# Interface swaps in a nanobody against the SUI1 homolog

The starting design is a nanobody (VHH) modelled with its three CDR loops and part of its framework against the protein translation factor SUI1 homolog. All structures and binding outcomes here are computed rather than measured.

Target sequence: MSDLDIQIPTAFDPFAEANAGDSGAAAGSKDYVHVRIQQRNGRKSLTTVQGLKKEFSYNKILKDLKKEFCCNGTVVQDPELGQVIQLQGDQRKNVSNFLVQAGIVKKEHIKIHGF

Starting binder: QVQLVESGGGMVQPGGSLRLSCAASGFTLDDYQDSWVRRAPGKGPEWVSTIIKYGGYISYADSVKGRFTISRDNAKNTLYLQMNSLKPEDTALYYCTARTFSFRSGPIYYPSYWGQGTQVTVSS

In silico complex, binder last:
Amino acid sequence: MSDLDIQIPTAFDPFAEANAGDSGAAAGSKDYVHVRIQQRNGRKSLTTVQGLKKEFSYNKILKDLKKEFCCNGTVVQDPELGQVIQLQGDQRKNVSNFLVQAGIVKKEHIKIHGF
Amino acid sequence: QVQLVESGGGMVQPGGSLRLSCAASGFTLDDYQDSWVRRAPGKGPEWVSTIIKYGGYISYADSVKGRFTISRDNAKNTLYLQMNSLKPEDTALYYCTARTFSFRSGPIYYPSYWGQGTQVTVSS
Repeated sequence: MSDLDIQIPTAFDPFAEANAGDSGAAAGSKDYVHVRIQQRNGRKSLTTVQGLKKEFSYNKILKDLKKEFCCNGTVVQDPELGQVIQLQGDQRKNVSNFLVQAGIVKKEHIKIHGF
Repeated sequence: QVQLVESGGGMVQPGGSLRLSCAASGFTLDDYQDSWVRRAPGKGPEWVSTIIKYGGYISYADSVKGRFTISRDNAKNTLYLQMNSLKPEDTALYYCTARTFSFRSGPIYYPSYWGQGTQVTVSS
């Protein structure tokens, strides 16, 4: 692996190039990913994520979110919104950063609600 | 042992086609973000294409859009690059690379895995 540093400069990051592209964005700017907080009756808050492209593997995204943030979660089907990811607690900042760094959504296409 | 092995390179005339393969062992490509990168003679590395871990998004460099297609066969644990309408400027050593990322560890990135490269030469 030492030969790799000679052939490919250490500062070169091909995965940053992919994240700079039009990942996840629809042609219509109205198709934002919405990250919301939802208060539950006498319980911890829920963080909801809606508007991800339907082609994504929601179960794989959820599995990694639960692992990375040590929280419970589920994917629910909403008649109007489609699949919605729910995470226990206020995970709005965590999940938003995750989605951008994983290349799922560009930062400018996420809206964080509820403060 | 983790390994990426590229194959399918060779010499081809302009306008021809090649299909590159990148076989992974020691890990599952489906759990990674996978890319093709090329390095032309006398030039720095150039990103070519990426398929993300979660599906739903595939991206290409502008120079190859419409001509190259990235795909992944999870059953064979192999990444592919179909290259059509090849041009002399596509001549390069082509590498596959795979990376995963742990967000909870802060700014700590896992090192990317890289193959040895496969040579593609487009000339008459």

Numbering runs sequentially along each chain, without an antibody scheme. Binder framework residues Val37, Pro45, Trp47 and Trp114 cradle the target's N-terminal stretch. Binder Asp30 and Lys53 form salt bridges with target Lys60 and Asp64, respectively. In CDR2, Tyr54 lies among target Ile61, Phe98 and Ala102, while CDR3's Phe103 rests against target Phe69, Phe98 and Gln101. Each variant is compared with the parent, the best design so far.

## p.Gln33Ser, p.Asp34Met, p.Gly55Ala, p.Arg99Glu

With these swaps, predicted binding gets far worse. In the parent, binder Gln33 and Arg99 lie against target Phe15, and Arg99 pairs with target Asp13. Glutamate cannot keep that salt bridge, but there is no reliable pose, and the swaps cannot be separated.

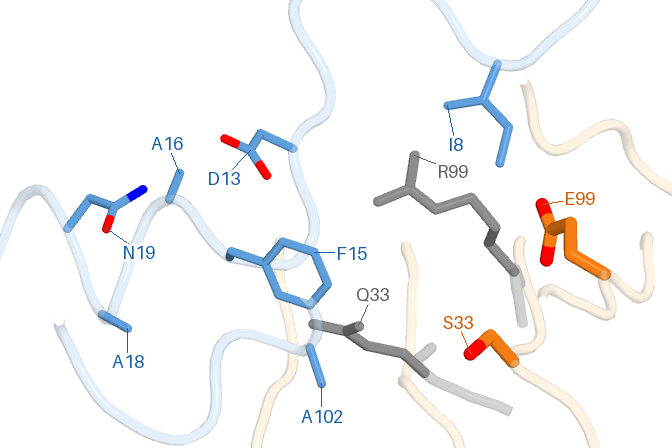
Swaps p.Arg99Glu and p.Gln33Ser near target Asp13 and Phe15, with old side chains gray, new ones orange and target residues blue. The close-ups each come from a single predicted structure, whose polar contacts are dashed; only those that persist from model to model count as bonds in the text.

## p.Gly55Ser

Benchmarked against the parent, p.Gly55Ser ranks lower for predicted binding. Binder Gly55 only grazes target Glu55 and Phe56. Serine may restrict a CDR2 backbone shape that glycine allows, though its uncertain pose cannot confirm this.

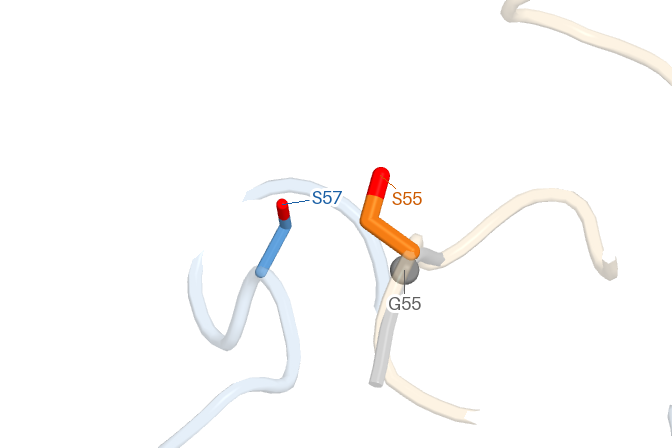
Swap p.Gly55Ser beside target Ser57.

## p.Gln33Val, p.Phe103Thr, p.Ser112Tyr

This combination is predicted to impair binding greatly, and yields no dependable pose. Small, polar threonine plausibly covers less of target Phe69 and Phe98 than binder Phe103 does. The other swaps, both near target Phe15, may contribute.

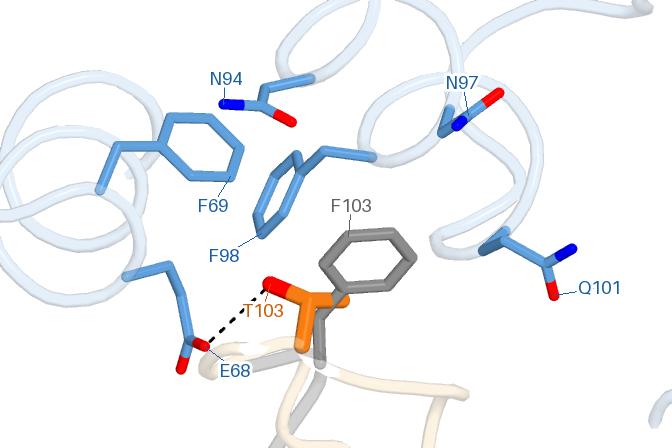
Swap p.Phe103Thr among target Phe69, Phe98 and Gln101.

## p.Gly55Val

When it comes to p.Gly55Val, predicted binding gets far worse, a larger fall than with serine. Branched, nonpolar valine may be awkward in this part of CDR2, next to target Glu55, but the complex is too uncertain to tell.

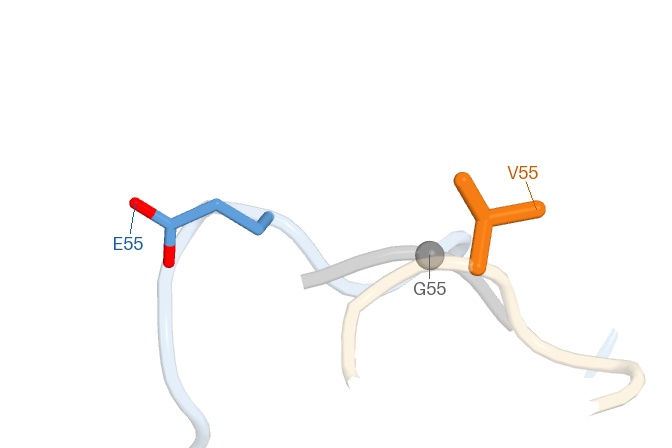
Swap p.Gly55Val beside target Glu55.

## p.Thr50Asn, p.Tyr54Phe, p.Gly55Glu, p.Arg104Lys

Against the parent, this variant ranks far lower for predicted binding and cannot be placed reliably. Binder position 54 loses the hydroxyl that probably supplies its hydrogen bond to target Asp64, and position 55 gains an acid near target Glu55. Either could be costly, though neither is tested alone.

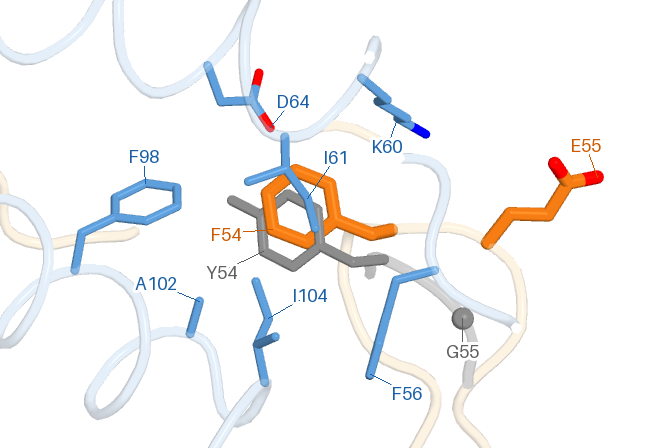
Swaps p.Tyr54Phe and p.Gly55Glu with target Phe56, Asp64 and Phe98.

## p.Ser35Asp, p.Gly56Arg, p.Tyr57Phe, p.Phe103Pro

These swaps are expected to impair binding severely. No trustworthy pose emerges. In the parent, binder Tyr57 hydrogen-bonds to the backbone of target Asp22, which a phenylalanine side chain cannot do. Proline at binder position 103 also removes a well-packed ring and constrains CDR3.

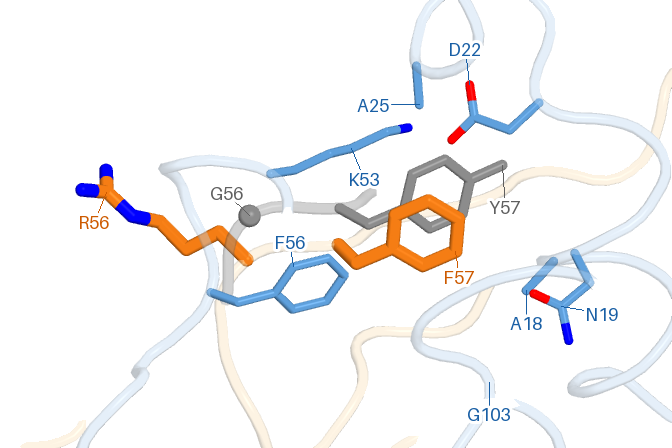
Swaps p.Tyr57Phe and p.Gly56Arg near target Asp22, Lys53 and Phe56.

## p.Arg99Glu, p.Phe103Leu, p.Ile108Val

With this CDR3 trio, modelled binding gets far worse. It removes the binder's charge partner for target Asp13 and shrinks the side chain against target Phe98; binder Ile108 has no stable contact to lose. Without a settled pose, the cause stays open.

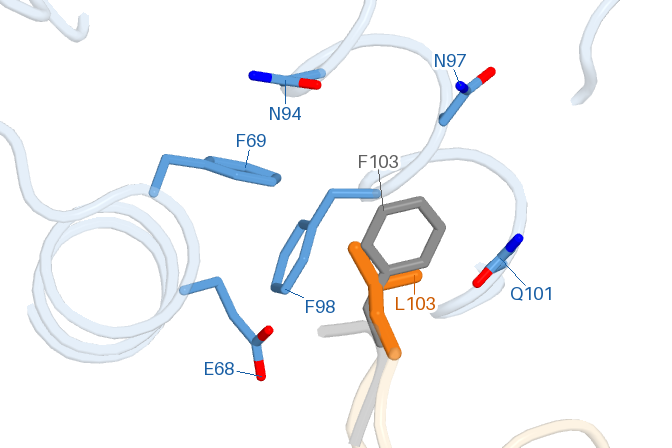
Swap p.Phe103Leu with target Phe69, Asn97 and Phe98.

## p.Gln33Asp, p.Lys53Arg, p.Tyr57Arg, p.Tyr109His

Benchmarked against the parent, this variant ranks higher for predicted binding, and all four swaps carry forward. Binder Arg57 keeps tyrosine's hydrogen bond to the target Asp22 backbone, adds a salt bridge to that residue and bonds to the target Gly103 backbone. Binder Asp33 and Arg53 preserve existing contacts, while His109 skims target Asp13 and Phe15.

Arginine's gains may outweigh its closeness to positive target Lys106 and the loss of binder Arg99's salt bridge, but the credit belongs to the set.

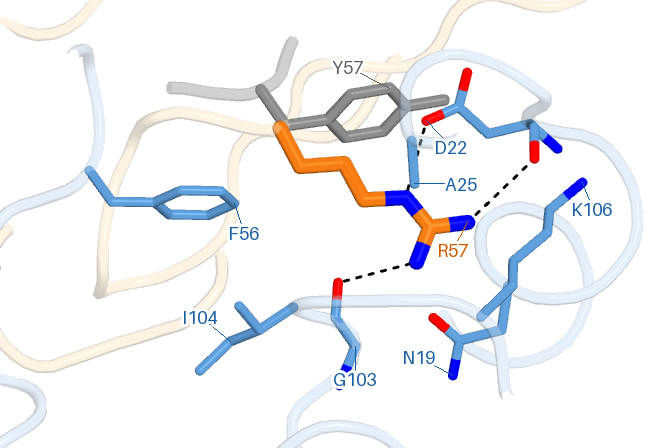
Swap p.Tyr57Arg with target Asp22, Gly103 and Lys106.

## p.Asp33Ser, p.Asp34Met, p.Gly55Ser, p.Pro107Gly

This set is predicted to impair binding sharply, leaving the pose unresolved. Serine at binder position 55 is already unfavorable alone in the starting design. Replacing binder Pro107, which brushes target Gln101, may also loosen CDR3.

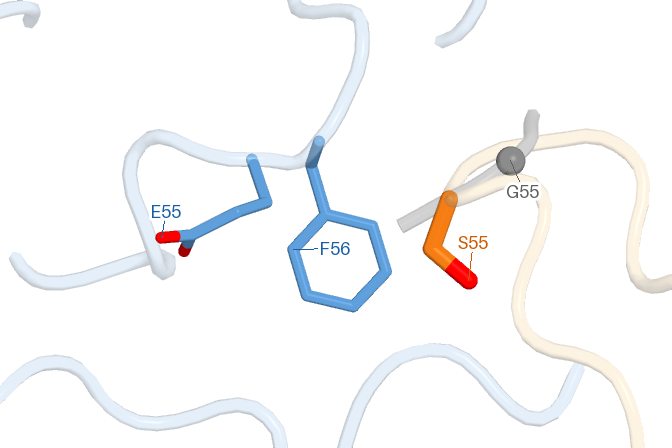
Swap p.Gly55Ser beside target Glu55 and Phe56.

## p.Gly55Thr, p.Arg99Glu, p.Phe103Leu

When these swaps come together, predicted binding gets far worse. Binder Thr55 meets target Glu55 and Phe56, Glu99 sits near the like-charged target Asp13, and Leu103 retains much of phenylalanine's packing. The pose moves, separating binder Ile52 from target Ile104 and binder Tyr54 from target Phe98. Those hydrophobic losses may contribute.

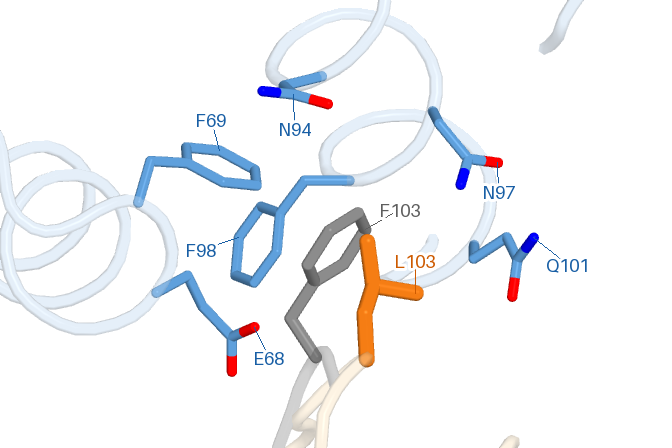
Swap p.Phe103Leu among target Glu68, Phe69 and Phe98.

## p.Ala98Ile, p.Arg99Leu, p.Phe103Val, p.Pro111Val

Compared with the parent, this variant ranks lower for modelled binding. In a shifted pose, binder Leu99 and Val111 reach target Phe12, while binder Asp33 and Ser35 leave target Phe15. The shorter binder Val103 misses target Asn97 and Gln101. The new packing apparently fails to repay the old.

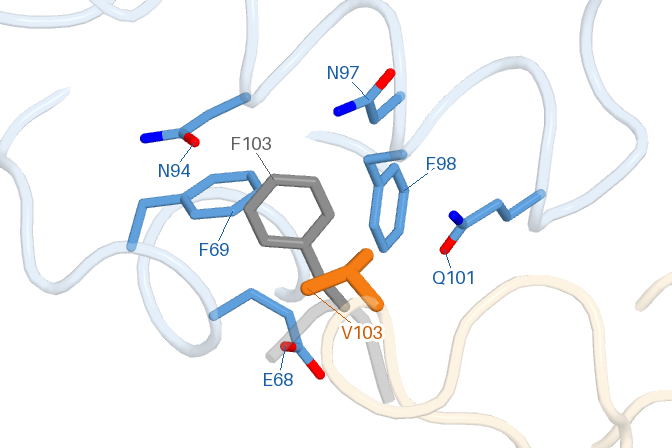
Swap p.Phe103Val with target Phe69, Phe98 and Gln101.

## p.Gly55Thr

On its own, p.Gly55Thr is predicted to impair binding. Threonine presses against target Glu55 and Phe56, which glycine hardly reaches, but binder Ile52 again loses target Ile104 and binder Tyr54 loses target Phe98. In this parent, the added bulk seems to unseat its CDR2 neighbors.

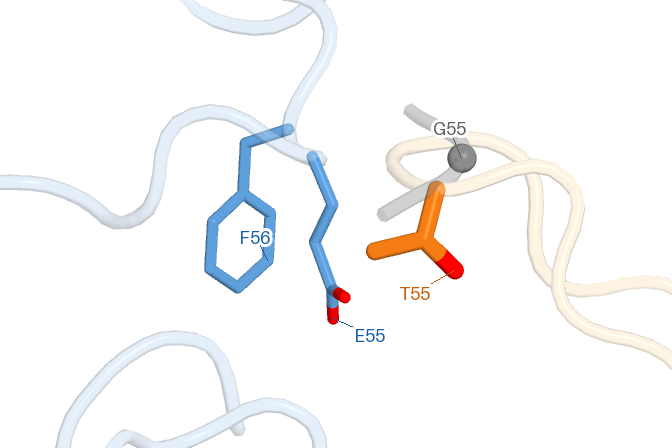
Swap p.Gly55Thr beside target Glu55 and Phe56.

## p.Ile52Asn, p.Gly55Thr, p.Arg99Glu

With this trio, predicted binding gets better, making it the parent. Binder Asn52 trades packing against target Ile104 for a hydrogen bond to the target Ala102 backbone, and Thr55 now covers target Phe56 and Ile104. Binder Glu99 bonds to the target Phe15 backbone despite nearby target Asp13, while binder Arg53 loses its salt bridge.

Since threonine alone is unfavorable, its companions make the difference. Asn52 may free Ile104 for Thr55, although its effect is not separated from that of Glu99.

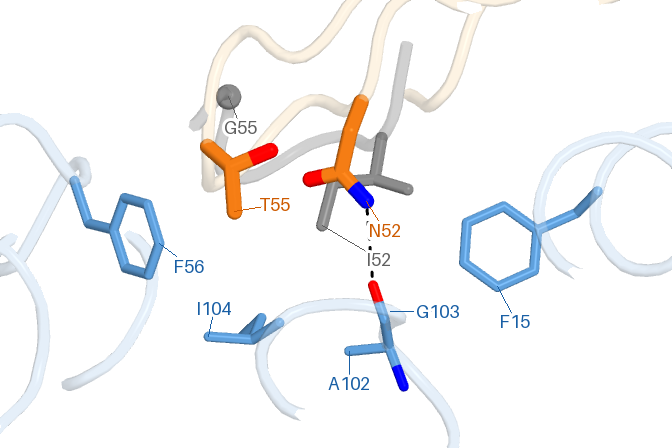
Swaps p.Ile52Asn and p.Gly55Thr with target Phe56, Ala102 and Ile104.

## p.Asp33Ser, p.Arg53Lys, p.Phe103Leu, p.Ser112Leu

Benchmarked against the parent, this variant ranks higher for computed binding and replaces it. Binder Lys53 restores the salt bridge to target Asp64, a plausible contributor. Binder Ser33 stays against target Phe15, and Leu112 grazes target Phe12. Binder Leu103 gives up target Phe69 and Asn97 but holds Phe98, Gln101 and its own backbone bond to target Glu68, so an aromatic ring seems dispensable in this setting.

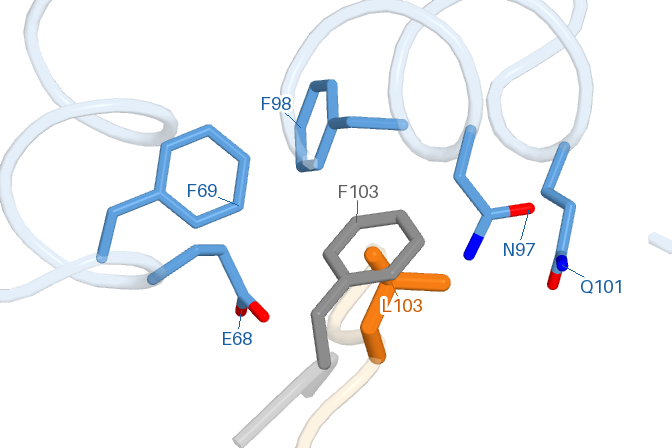
Swap p.Phe103Leu with target Glu68, Phe98 and Gln101.

## p.Ser33Asp, p.Thr55Ala, p.Ile58Thr, p.Thr100Asp

These swaps are expected to impair binding greatly. Alanine would cover less of target Phe56 and Ile104 than binder Thr55, and binder Asp100 would put an acid near target Asp64. Both ideas rest on the parent, as the variant has no reliable pose.

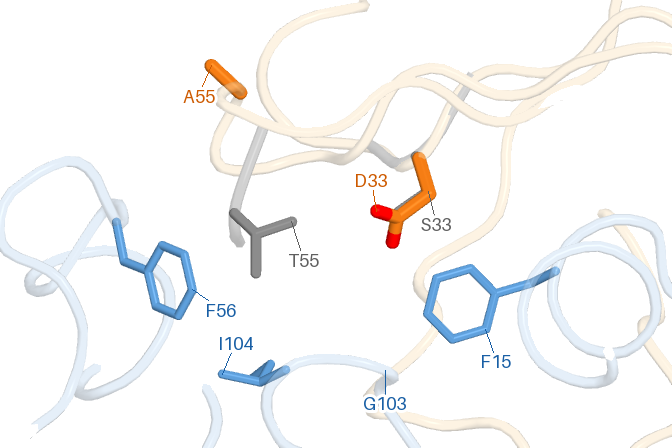
Swaps p.Thr55Ala and p.Ser33Asp laid onto the parent's pose, with target Phe15, Phe56 and Ile104.

## p.Ser33Ala, p.Asn52Trp, p.Tyr54Ser, p.Thr97Leu

When it comes to this set, predicted binding gets far worse, and the placement is uncertain. Serine cannot fill the space that binder Tyr54 occupies between the target's helices. Tryptophan may also crowd the spot where binder Asn52 bonds to target Ala102.

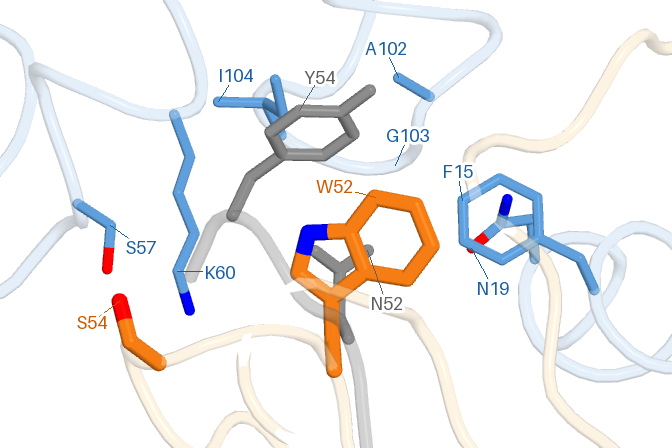
Swaps p.Tyr54Ser and p.Asn52Trp laid onto the parent's pose, with target Lys60, Ala102 and Ile104.

## p.Ser33Asp, p.Asn52Glu, p.Thr55Ala, p.Arg57Tyr

Against the parent, this variant ranks far lower for predicted binding. The binder shifts: Glu52 lacks asparagine's bond to target Ala102, Ala55 loses target Ile104, and Asp33 leaves target Phe15. Binder Tyr57 gains a hydrogen bond to target Glu55, apparently too little compensation. Charged glutamate cannot donate a hydrogen bond as asparagine can, which may help explain the CDR2 losses.

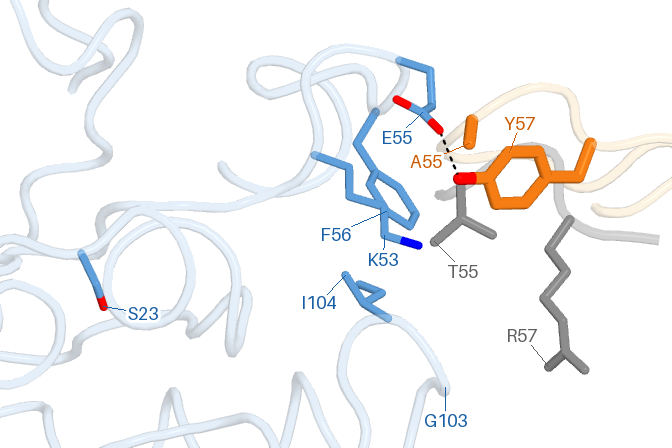
Swaps p.Arg57Tyr and p.Thr55Ala near target Glu55, Phe56 and Ile104.

## p.Ile108Pro

The swap p.Ile108Pro is predicted to improve binding and is kept. Isoleucine has no lasting target contact and proline only brushes target Gln101, so direct packing explains little. As the pose adjusts, binder His109 bonds to the target Gln101 backbone and binder Arg57 regains its salt bridge with target Asp22. Proline may hold CDR3 in a favorable shape, even though binder Glu99 and Phe101 stop packing against target Phe15.

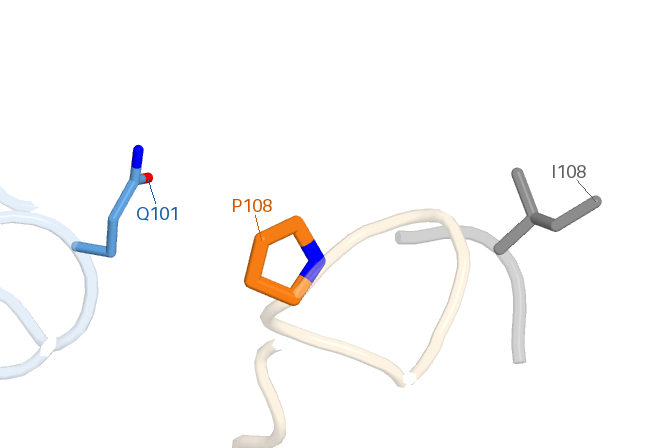
Swap p.Ile108Pro near target Gln101, with the old binder laid onto the new pose.

## p.Ser35Phe, p.Lys53Arg, p.Ser59Ile, p.Leu103Lys

With these swaps, modelled binding gets far worse. Binder Phe35 and Ile59 gain packing against target Pro14, and Arg53 keeps lysine's contacts. However, binder Lys103 loses leucine's hold on target Phe98 and Gln101, and binder Phe101 leaves target Gln101 and Ala102 as the pose moves. A charge probably suits this largely hydrophobic patch poorly, though the swap is not isolated.

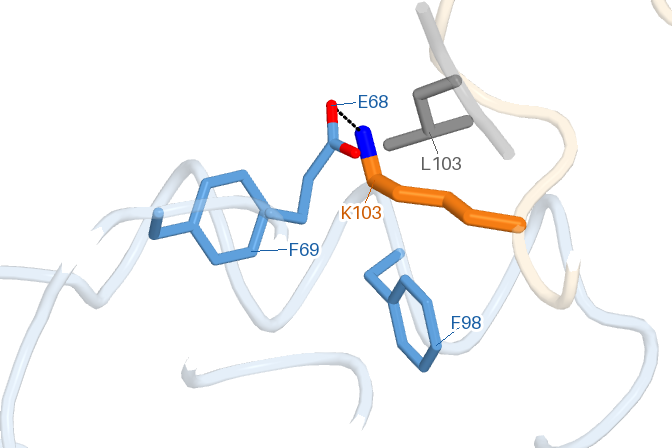
Swap p.Leu103Lys near target Glu68, Phe69 and Phe98, with the old binder laid onto the new pose.

## The final design

The best design is the p.Ile108Pro variant, which ranks far above the start for predicted binding and has a confidently modelled interface. Relative to the start, it also carries p.Gln33Ser, p.Ile52Asn, p.Gly55Thr, p.Tyr57Arg, p.Arg99Glu, p.Phe103Leu, p.Tyr109His and p.Ser112Leu.

Final binder: QVQLVESGGGMVQPGGSLRLSCAASGFTLDDYSDSWVRRAPGKGPEWVSTINKYTGRISYADSVKGRFTISRDNAKNTLYLQMNSLKPEDTALYYCTAETFSLRSGPPHYPLYWGQGTQVTVSS

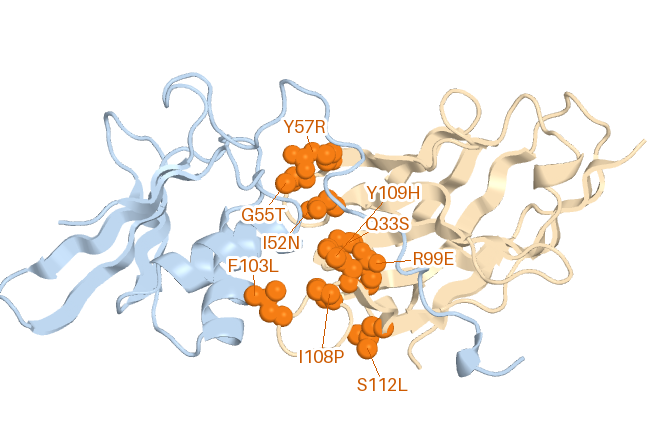
The whole final complex, with the target pale blue, the binder pale orange and side chains that differ from the start as orange spheres.

## What this target wants

The predictions favor hydrophobic packing against the target's helices, edged by complementary charges. Binder Tyr54 lies against target Ile61, Phe98 and Ala102 and hydrogen-bonds to target Asp64. Binder Phe101 and a sizable nonpolar residue at 103, leucine or phenylalanine, cover target Phe98 and Gln101. Around them, binder Asp30, Lys53 and Arg57 pair with target Lys60, Asp64 and Asp22, respectively, while framework Pro45, Trp47 and Trp114 hold the target's N-terminal stretch.

They also favor proline at binder position 108, the only gain shown by a lone swap. Binder Thr55 is favored in company with Asn52 and Glu99; while Ile52 remains, glycine fares better than every replacement tried.

The predictions lean against replacing binder Tyr54, putting bulky or acidic residues at 52, or placing small, polar or charged residues at 103, though these warnings come from combined swaps. They favor preserving the packing around target Phe98 and Ile104 over adding contacts elsewhere at its expense.